# Fitting an antibody to a helical site on a LuxR family regulator

This site asks a binder to do two things at once: cover exposed tryptophans and small hydrophobic side chains, and accommodate the glutamates, lysines and arginine among them. Burying nonpolar surface is generally favorable, while burying a charge without a partner is costly.

The target is a LuxR family transcriptional regulator from Trinickia, possibly a single domain of it: MSNSNEPYRGVSFPPRDADIHVEMANEPPAAFTPLTDREFMVLDWLKEGKTNWEIAAILGISERTVKFHVANIRSKLSASSRSHAVALAYSHNLIKR

The starting binder is an antibody Fv: VH: EVQLVESGGGLVQPGGSLRLSCAASGFTFNDFRMSWVRQAPGKGLEWVATIDEDGEDKYYLDSVKGRFTISRDSSKNTLYLQMNSLRAEDTAVYYCAPLKDGTFPYWGQGTLVTVSS VL: DIQMTQSPSSLSASVGDRVTITCKASQNIYDLVAWYQQKPGKAPKTLIYLASNLHTGVPSRFSGSGSGTDFTLTISSLQPEDFATYFCLQSLSPSPTFGQGTKVEIK

Predicted complex (target, then binder):
């Protein structure tokens, strides 16, 4: 219910929960955690090549909050960079071409 | 009450340097991206630079990249602009302004920089 | 760079007139436009943020509208103190840009 800790501005975007096919272990030892709804929103804009500034402006959140989400996405996907995170997201079917 | 007080402007020859300061109070300085906006005499407004909340990311107008450095000191609630290799076209009033919700909700009074031989 | 084309560049109007100033962005900027008022020798003053929200203390005769590329500032009943130059701003890109300004003269 309360998946968002920061106010979302009045710009409407479709949710992206249907493409999560990543299997979680029954008792995951913190090695692999699915993306949150907010992290998927950020990932969709990373796919479009948007900067942290632009993502912050579009989503109506601080640039600091965007950096936090990008770091979490990279950690959860074991990505070394933003472009690597997008490539891994495609290969895991978290986003569509 | 929000206060933004710019200082450090003055007359300088082309190729010279100046450092602008902006003392901020009346808001939580560390929660805001901070910007410099300038206005040449009789001209419109021109964004110059922005620094993010933690000071990691800095953004510059193309014509000032490599010459100007924006910085902030969170312990002093102060924004800075180091201006090197100054040119005549840098002559302007320089305003300090926090950036929030896609706007500059508060502005200082400005400090005048004049670059002239 | 996102260009903001503001029109008209100047206008003359009488007290009580409805005044409309427009700003067109060169690409979609969603609602990421702000409007400023500047009087001679003074710092700019924020009027509108996020296309349509009045900044604190701004009289209700000011309003903003639009989304995407076309934005409008309206003064419903011009007052003598509204003689000023008005600027729009886009802040979507990491290189924010102002419109060139609209000078409003009271006839």
């Amino acid at each position: 219910m309360s998946n968002s800790n920061e106010p979302y501005r009045g710009v409407s975007f479709p949710p992206r929960d249907a493409d999560i096919h990543v299997e979680m272990a029954n008792e995951p030892p913190a090695a692999f955690t699915p993306l949150t709804d907010r992290e998927f929103m950020v990932l969709d804009w990373l796919k479009e090549g948007k900067t942290n500034w632009e993502i912050a402006a579009i989503l109506g959140i601080s640039e600091r909050t965007v950096k936090f989400h990008v770091a979490n996405i990279r950690s959860k996907l074991s990505a070394s960079s933003r472009s690597h995170a997008v490539a891994l997201a495609y290969s895991h079917n978290l986003i569509k071409r | 009450e929000v206060q933004l007080v710019e200082s450090g402007g003055g007359l300088v020859q082309p190729g010279g340097s100046l450092r602008l300061s902006c003392a901020a109070s009346g808001f939580t300085f560390n929660d805001f991206r901070m910007s410099w906006v300038r206005q040449a005499p009789g001209k419109g407004l021109e964004w110059v630079a922005t620094i993010d909340e933690d000071g990691e990311d800095k953004y510059y107008l193309d014509s000032v990249k490599g010459r100007f450095t924006i910085s902030r000191d969170s312990s002093k609630n102060t924004l800075y602009l180091q201006m090197n290799s100054l040119r005549a076209e840098d002559t302007a009033v320089y305003y300090c302004a926090p950036l929030k919700d896609g706007t500059f909700p508060y502005w200082g009074q400005g400090t005048l920089v004049t670059v002239s031989s | 760079d996102i260009q903001m084309t503001q029109s008209p560049s100047s206008l003359s109007a009488s007290v009580g007139d409805r005044v409309t100033i427009t700003c067109k962005a060169s690409q979609n900027i969603y609602d990421l436009v702000a409007w400023y008022q500047q009087k001679p020798g003074k710092a700019p003053k924020t009027l509108i943020y996020l296309a349509s929200n009045l900044h604190t203390g701004v009289p209700s005769r000011f309003s903003g509208s639009g989304s995407g590329t076309d934005f409008t500032l309206t003064i419903s009943s011009l007052q003598p103190e509204d003689f000023a130059t008005y600027f729009c701003l886009q802040s979507l890109s990491p290189s924010p840009t102002f419109g060139q300004g609209t000078k409003v003269e009271i006839k």

Residues are numbered sequentially along each chain, not by an antibody numbering scheme. All structures and outcomes here are computed, and none has been tested experimentally.

## 1. Charged residues in CDR-H1 and CDR-H2

The model suggests that heavy-chain R33→P, D52→T and E53→Y together raise affinity above that of the starting design.

Heavy-chain R33 gives up a salt bridge to target E63, and D52 one to target K67, but both replacements lie against target W53. The new tyrosine rests on target E63 and R64. Removing two acids near E63 plausibly relieves repulsion. All three edits are carried forward.

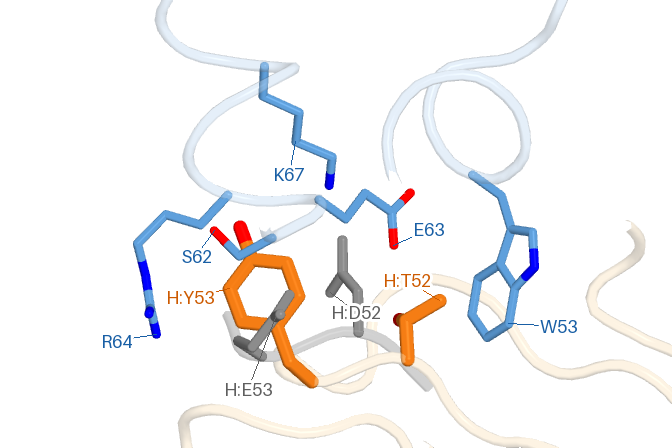
Heavy-chain E53→Y and D52→T near target W53, E63, R64 and K67, with old side chains gray, new ones orange and target residues blue. Only one of the repeated predictions is pictured each time, with dashes for its possible hydrogen bonds; the discussion ignores those that don't recur across predictions.

## 2. CDR-L1 and CDR-L3

Light-chain L32→Q, S91→I and S93→K are predicted to destabilize the complex severely.

L32 had covered target A57 and I58, and S93 had made a backbone hydrogen bond to target W53. The variant cannot be placed reliably, though polar glutamine may suit that hydrophobic patch poorly.

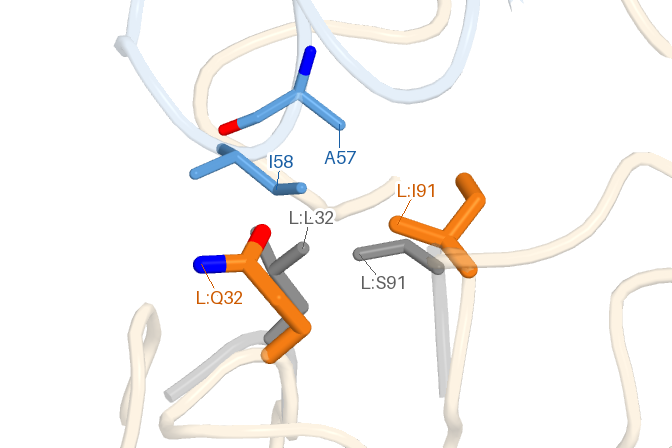
Light-chain L32→Q and S91→I, overlaid on the earlier pose near target A57 and I58.

## 3. Three loops across both chains

Carrying heavy-chain Y53→E, E56→T and P105→D with light-chain P94→G, the binder is modelled as binding less well than the best design so far.

The new glutamate only grazes target S62 and R64, and heavy-chain N30 and D31 lose their bonds to R64. Threonine replaces a salt bridge to target K67 with a hydrogen bond, while glycine gives up most of proline's contact with target W53. Gains at heavy-chain D57 and Y59 apparently do not compensate.

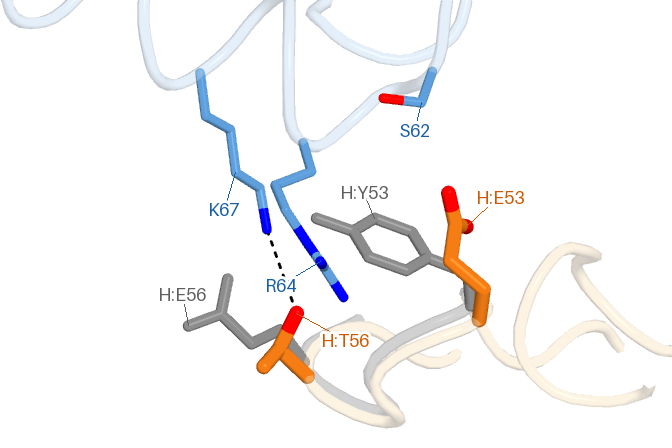
Heavy-chain Y53→E and E56→T near target S62, R64 and K67, with the old binder overlaid on the new pose.

## 4. CDR-H3 and two light-chain loops

With heavy-chain P105→A and light-chain L32→I, S91→T and P96→H, binding is expected to increase.

Light-chain T91 makes a backbone hydrogen bond to target W53 as S93 loses one, and H96 adds a ring against that tryptophan. I32 keeps contact with target A57, while heavy-chain A105 has no lasting contact. Fuller enclosure of the tryptophan may explain the gain. All four edits are kept.

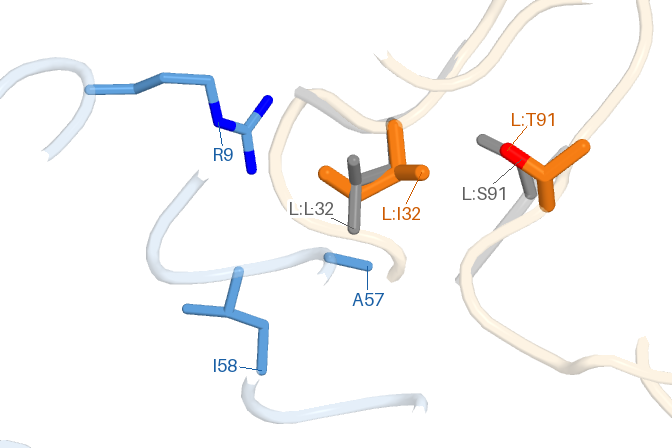
Light-chain L32→I and S91→T near target A57 and I58, with the old binder overlaid on the new pose.

## 5. Light-chain positions 30, 91 and 92

The model suggests that light-chain Y30→H, T91→N and L92→F leave affinity far lower.

The binder adopts a different pose. Histidine bonds to target E54 instead of covering W45 and I58 as tyrosine did. Phenylalanine touches target W53, but the backbone hydrogen bonds from positions 91 and 92 disappear.

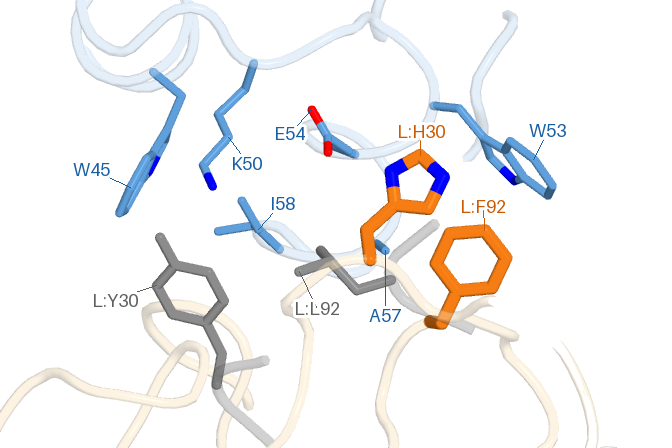
Light-chain L92→F and Y30→H near target W45, W53, E54 and I58.

## 6. CDR-H2 and CDR-L3

Heavy-chain Y53→L with light-chain T91→Y, P94→G and H96→D is predicted to destabilize the complex greatly.

No dependable pose emerges. All three light-chain positions had engaged target W53, so the edits may dismantle its pocket.

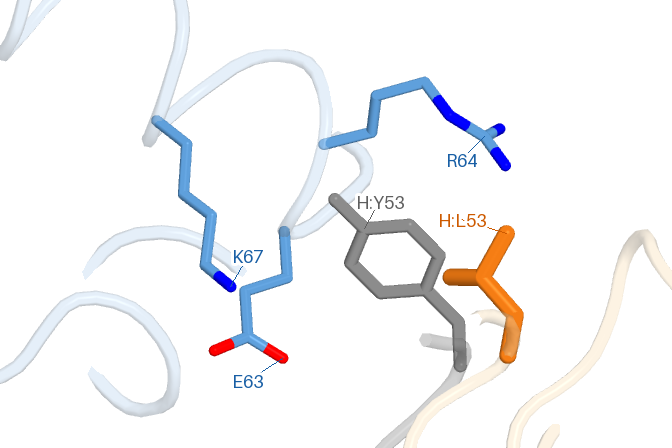
Heavy-chain Y53→L, overlaid on the earlier pose near target E63, R64 and K67.

## 7. CDR-H2, CDR-L2 and CDR-L3

Carrying heavy-chain Y53→F and D54→V with light-chain L50→Y and S93→A, the binder is much impaired in predicted binding.

Phenylalanine preserves the contacts with target E63 and R64, the new tyrosine reaches target R9, and alanine, like serine, only brushes target W53. Valine forfeits a salt bridge to target K67, a plausible but unproven cause.

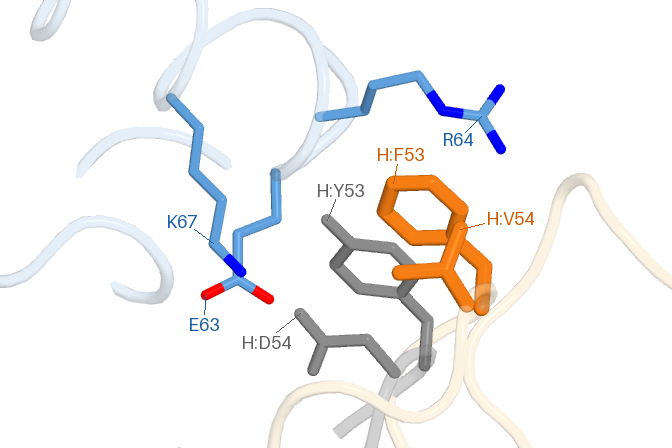
Heavy-chain Y53→F and D54→V near target E63, R64 and K67.

## 8. Heavy-chain position 57

With heavy-chain D57→S, binding is expected to stay about level.

Serine removes a negative charge near target E63 and makes no lasting contact itself. That repulsion seems to cost little, and D57 stays.

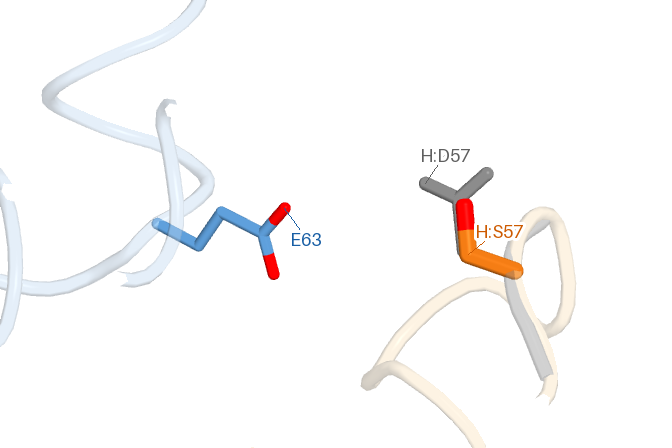
Heavy-chain D57→S near target E63.

## 9. CDR-H2 and light-chain position 91

The model suggests that heavy-chain Y53→E and E56→P with light-chain T91→K lower affinity sharply.

The pose is uncertain. Proline cannot replace the salt bridge from heavy-chain E56 to target K67, and lysine may bring an unpaired charge beside target W53.

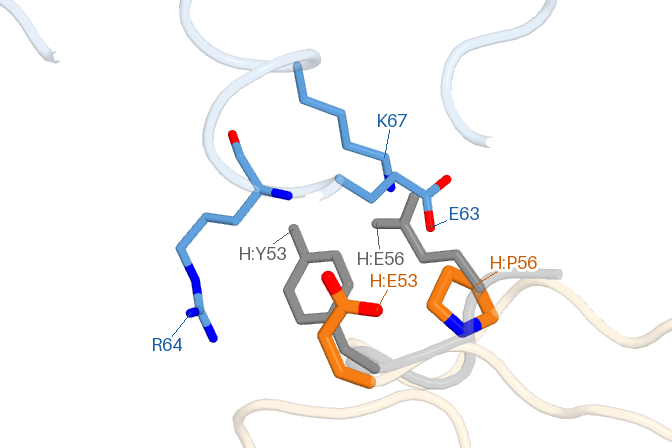
Heavy-chain Y53→E and E56→P, overlaid on the earlier pose near target E63, R64 and K67.

## 10. Hydrophobic side chains in both chains

Heavy-chain Y53→W and E56→L with light-chain T91→I and L92→V are predicted to leave the complex far less stable.

The model settles on no clear arrangement. Leucine removes a charged partner of target K67, and shorter valine may not reach target E54 and I58 as light-chain L92 did.

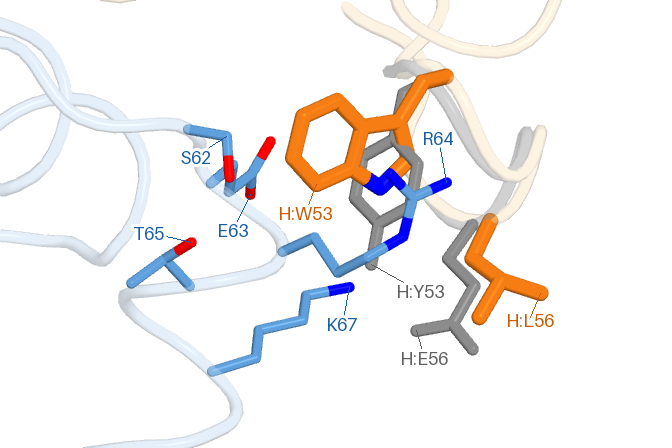
Heavy-chain Y53→W and E56→L, overlaid on the earlier pose near target E63, R64 and K67.

## 11. The first loop of each chain

Carrying heavy-chain P33→D with light-chain Y30→T and I32→T, the binder is modelled as binding much more weakly.

The original residues covered target W53, W45, I58 and A57. Their more polar replacements probably suit those surfaces badly, although no trustworthy pose confirms this.

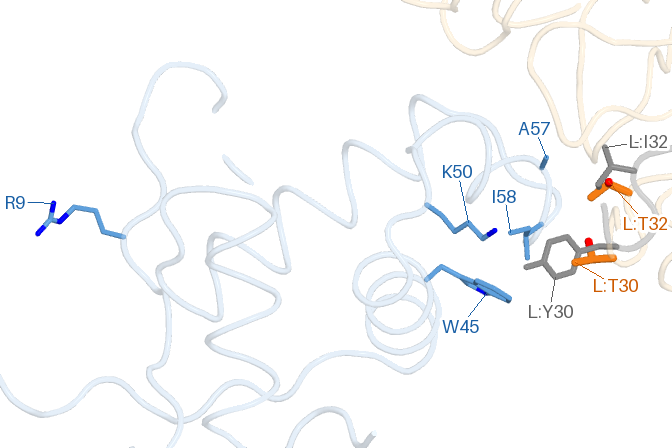
Light-chain Y30→T and I32→T near target W45, K50, A57 and I58.

## 12. Charge changes in three loops

With heavy-chain T52→V and Y53→D and light-chain D31→N and S93→R, binding is expected to fall steeply.

The variant's placement is unresolved. Aspartate puts an acid where tyrosine lay against target E63, and arginine may crowd target W53, which serine only skimmed.

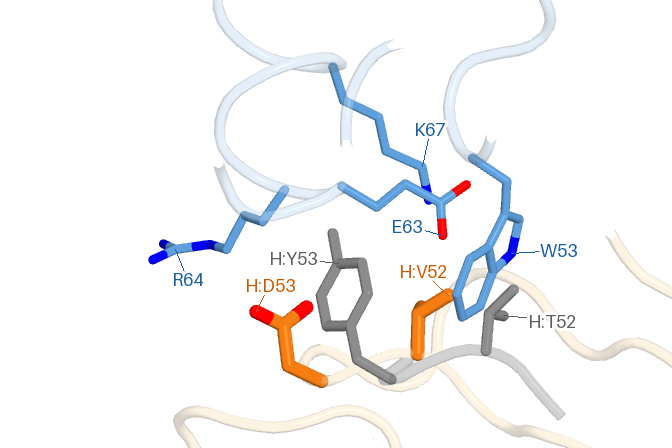
Heavy-chain Y53→D and T52→V near target W53, E63, R64 and K67.

## 13. Light-chain positions 31 and 91 to 93

The model suggests that light-chain D31→Y, T91→S, L92→I and S93→G leave affinity much lower.

There is no reliable pose to explain this. Three consecutive edits might loosen the segment whose backbone bonds to target W53.

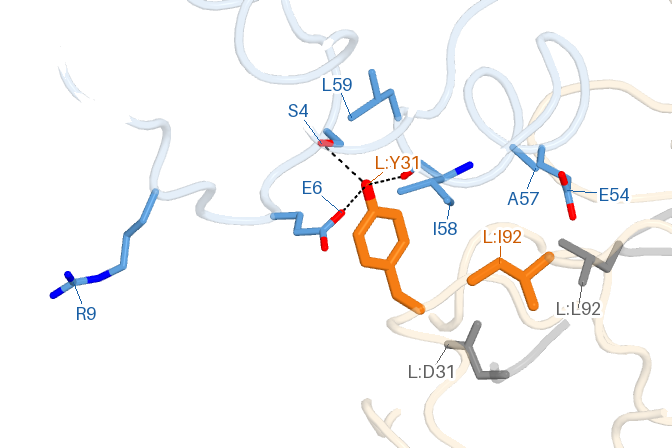
Light-chain L92→I and D31→Y near target R9, E54, A57 and I58.

## 14. Heavy-chain positions 33 and 53, light-chain position 92

Heavy-chain P33→R and Y53→E with light-chain L92→Y are predicted to destabilize the complex substantially.

Light-chain Y92 keeps leucine's contacts and adds a hydrogen bond to target K50. Heavy-chain R33 still meets target W53, but T52 no longer does. As in variant 3, the glutamate makes only faint contact and heavy-chain N30 and D31 release target R64, suggesting that the tyrosine helps seat this side.

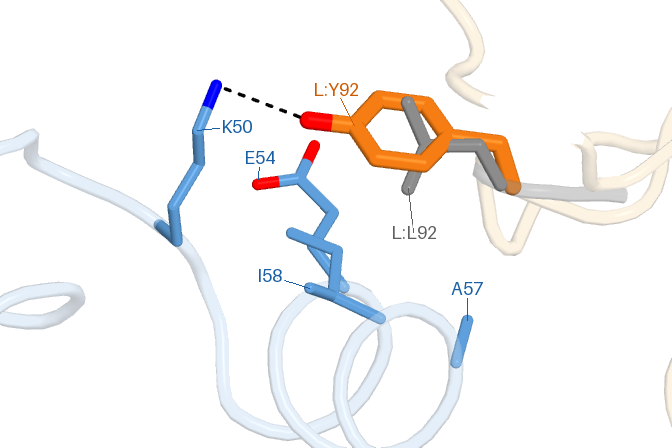
Light-chain L92→Y near target K50, E54, A57 and I58.

## 15. Light-chain position 50

Carrying light-chain L50→Y alone, the binder improves in predicted binding.

Leucine had no lasting contact. Tyrosine's longer reach and hydroxyl let it bond to the backbone of target A57 and rest on G60. Light-chain Y30 also gains packing against target K50, and I32 against I58. The edit is kept, and its benefit here suggests that its companions caused the loss in variant 7.

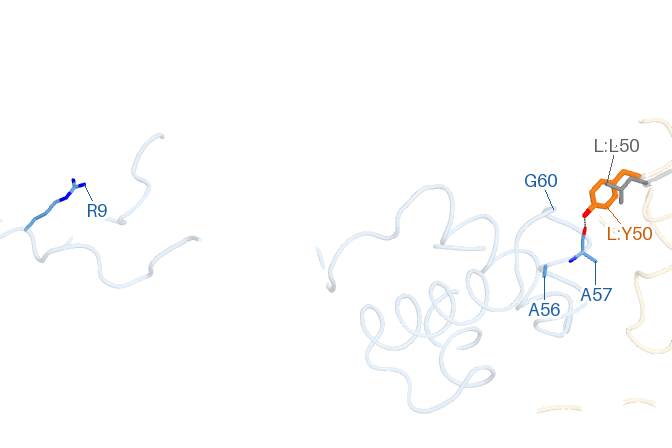
Light-chain L50→Y near target A56, A57 and G60.

## 16. Both positions 30 and light-chain position 92

With heavy-chain N30→T and light-chain Y30→F and L92→R, binding is expected to decrease.

Threonine retains the backbone hydrogen bond to target R64. Phenylalanine keeps tyrosine's packing but lacks the hydroxyl that bonded to target K50. Arginine gains a salt bridge to target E54, yet loses I58 and puts positive charge near K50, which may outweigh the new pairing.

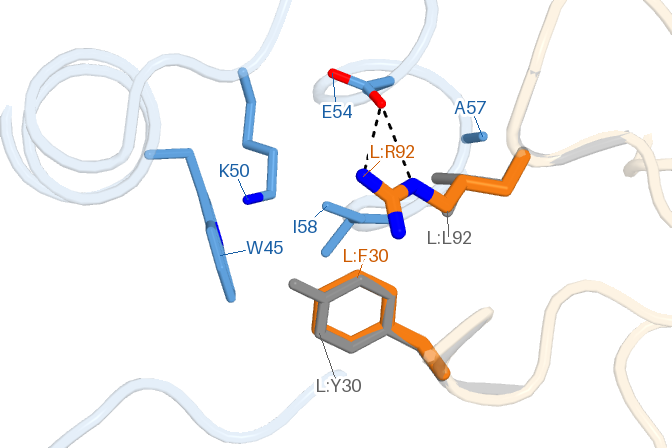
Light-chain L92→R and Y30→F near target W45, K50, E54 and I58, with the old binder overlaid on the new pose.

## 17. CDR-H2 and CDR-H3

The model suggests that heavy-chain D54→K, E56→N and L99→A reduce affinity drastically.

No convincing pose is found. Both acids that paired with target K67 are gone, one replaced by a potentially repelling lysine, and alanine offers target W53 less cover than leucine.

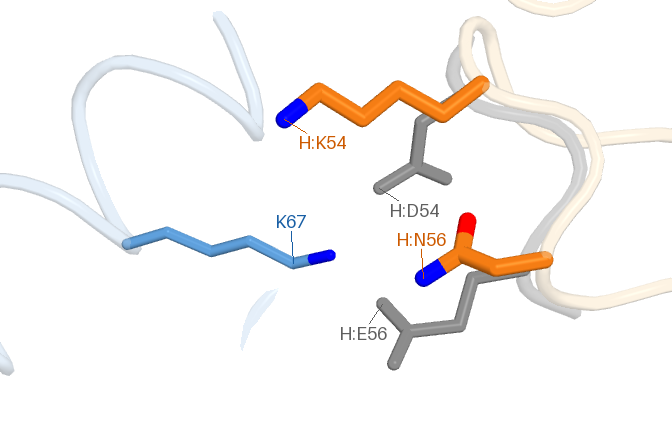
Heavy-chain E56→N and D54→K, overlaid on the earlier pose near target K67.

## 18. Light-chain position 93

Light-chain S93→P is predicted to destabilize the complex severely.

Serine only brushed target W53, whereas proline presses against W53, E54 and A57. However, the pose shifts, light-chain T91 loses its backbone hydrogen bond to W53, and Y30 loses packing against target K50. Proline's rigid ring probably gains its contacts by displacing better ones.

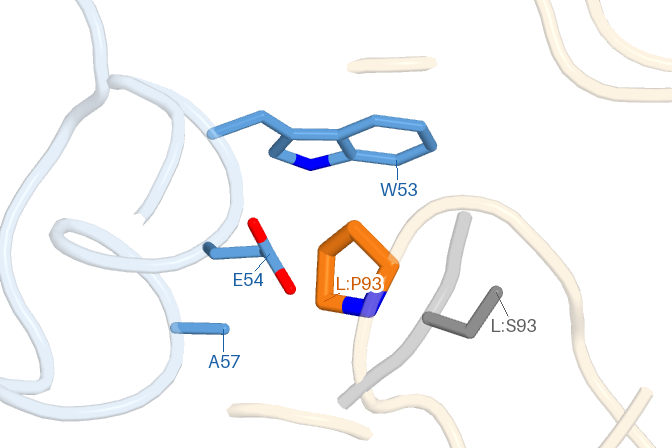
Light-chain S93→P near target W53, E54 and A57, with the old binder overlaid on the new pose.

## What this target wants from a binder

The best design overall is variant 15, which has a confidently modelled interface and is predicted to bind far better than the start. It combines heavy-chain R33→P, D52→T, E53→Y and P105→A with light-chain L32→I, L50→Y, S91→T and P96→H.

Its sequence is: VH: EVQLVESGGGLVQPGGSLRLSCAASGFTFNDFPMSWVRQAPGKGLEWVATITYDGEDKYYLDSVKGRFTISRDSSKNTLYLQMNSLRAEDTAVYYCAPLKDGTFAYWGQGTLVTVSS VL: DIQMTQSPSSLSASVGDRVTITCKASQNIYDIVAWYQQKPGKAPKTLIYYASNLHTGVPSRFSGSGSGTDFTLTISSLQPEDFATYFCLQTLSPSHTFGQGTKVEIK

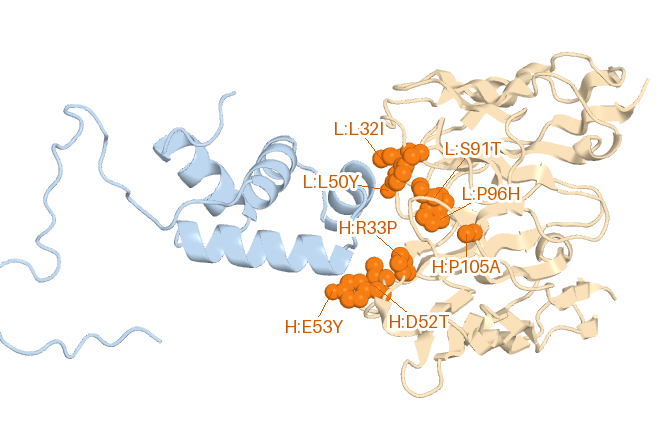
The final complex, with the target pale blue, the binder pale orange and side chains that differ from the start as orange spheres.

The predictions favor enclosing target W53 with uncharged side chains: heavy-chain P33, T50, T52 and L99, and light-chain P94 and H96, supported by backbone hydrogen bonds from light-chain T91 and L92. Nearby, they favor hydrophobic light-chain I32 and L92 over target A57 and I58. Tyrosines at light-chain positions 30 and 50 supply both packing and hydrogen bonds.

On the charged side, they favor heavy-chain Y53 against target E63 and R64, N30 and D31 bonding to R64, and acids at positions 54 and 56 for K67.

They disfavor proline at light-chain position 93. Less certainly, because those edits came in groups, they argue against acid at heavy-chain position 53, removing the partners of target K67, and adding charge or bulk at light-chain position 91.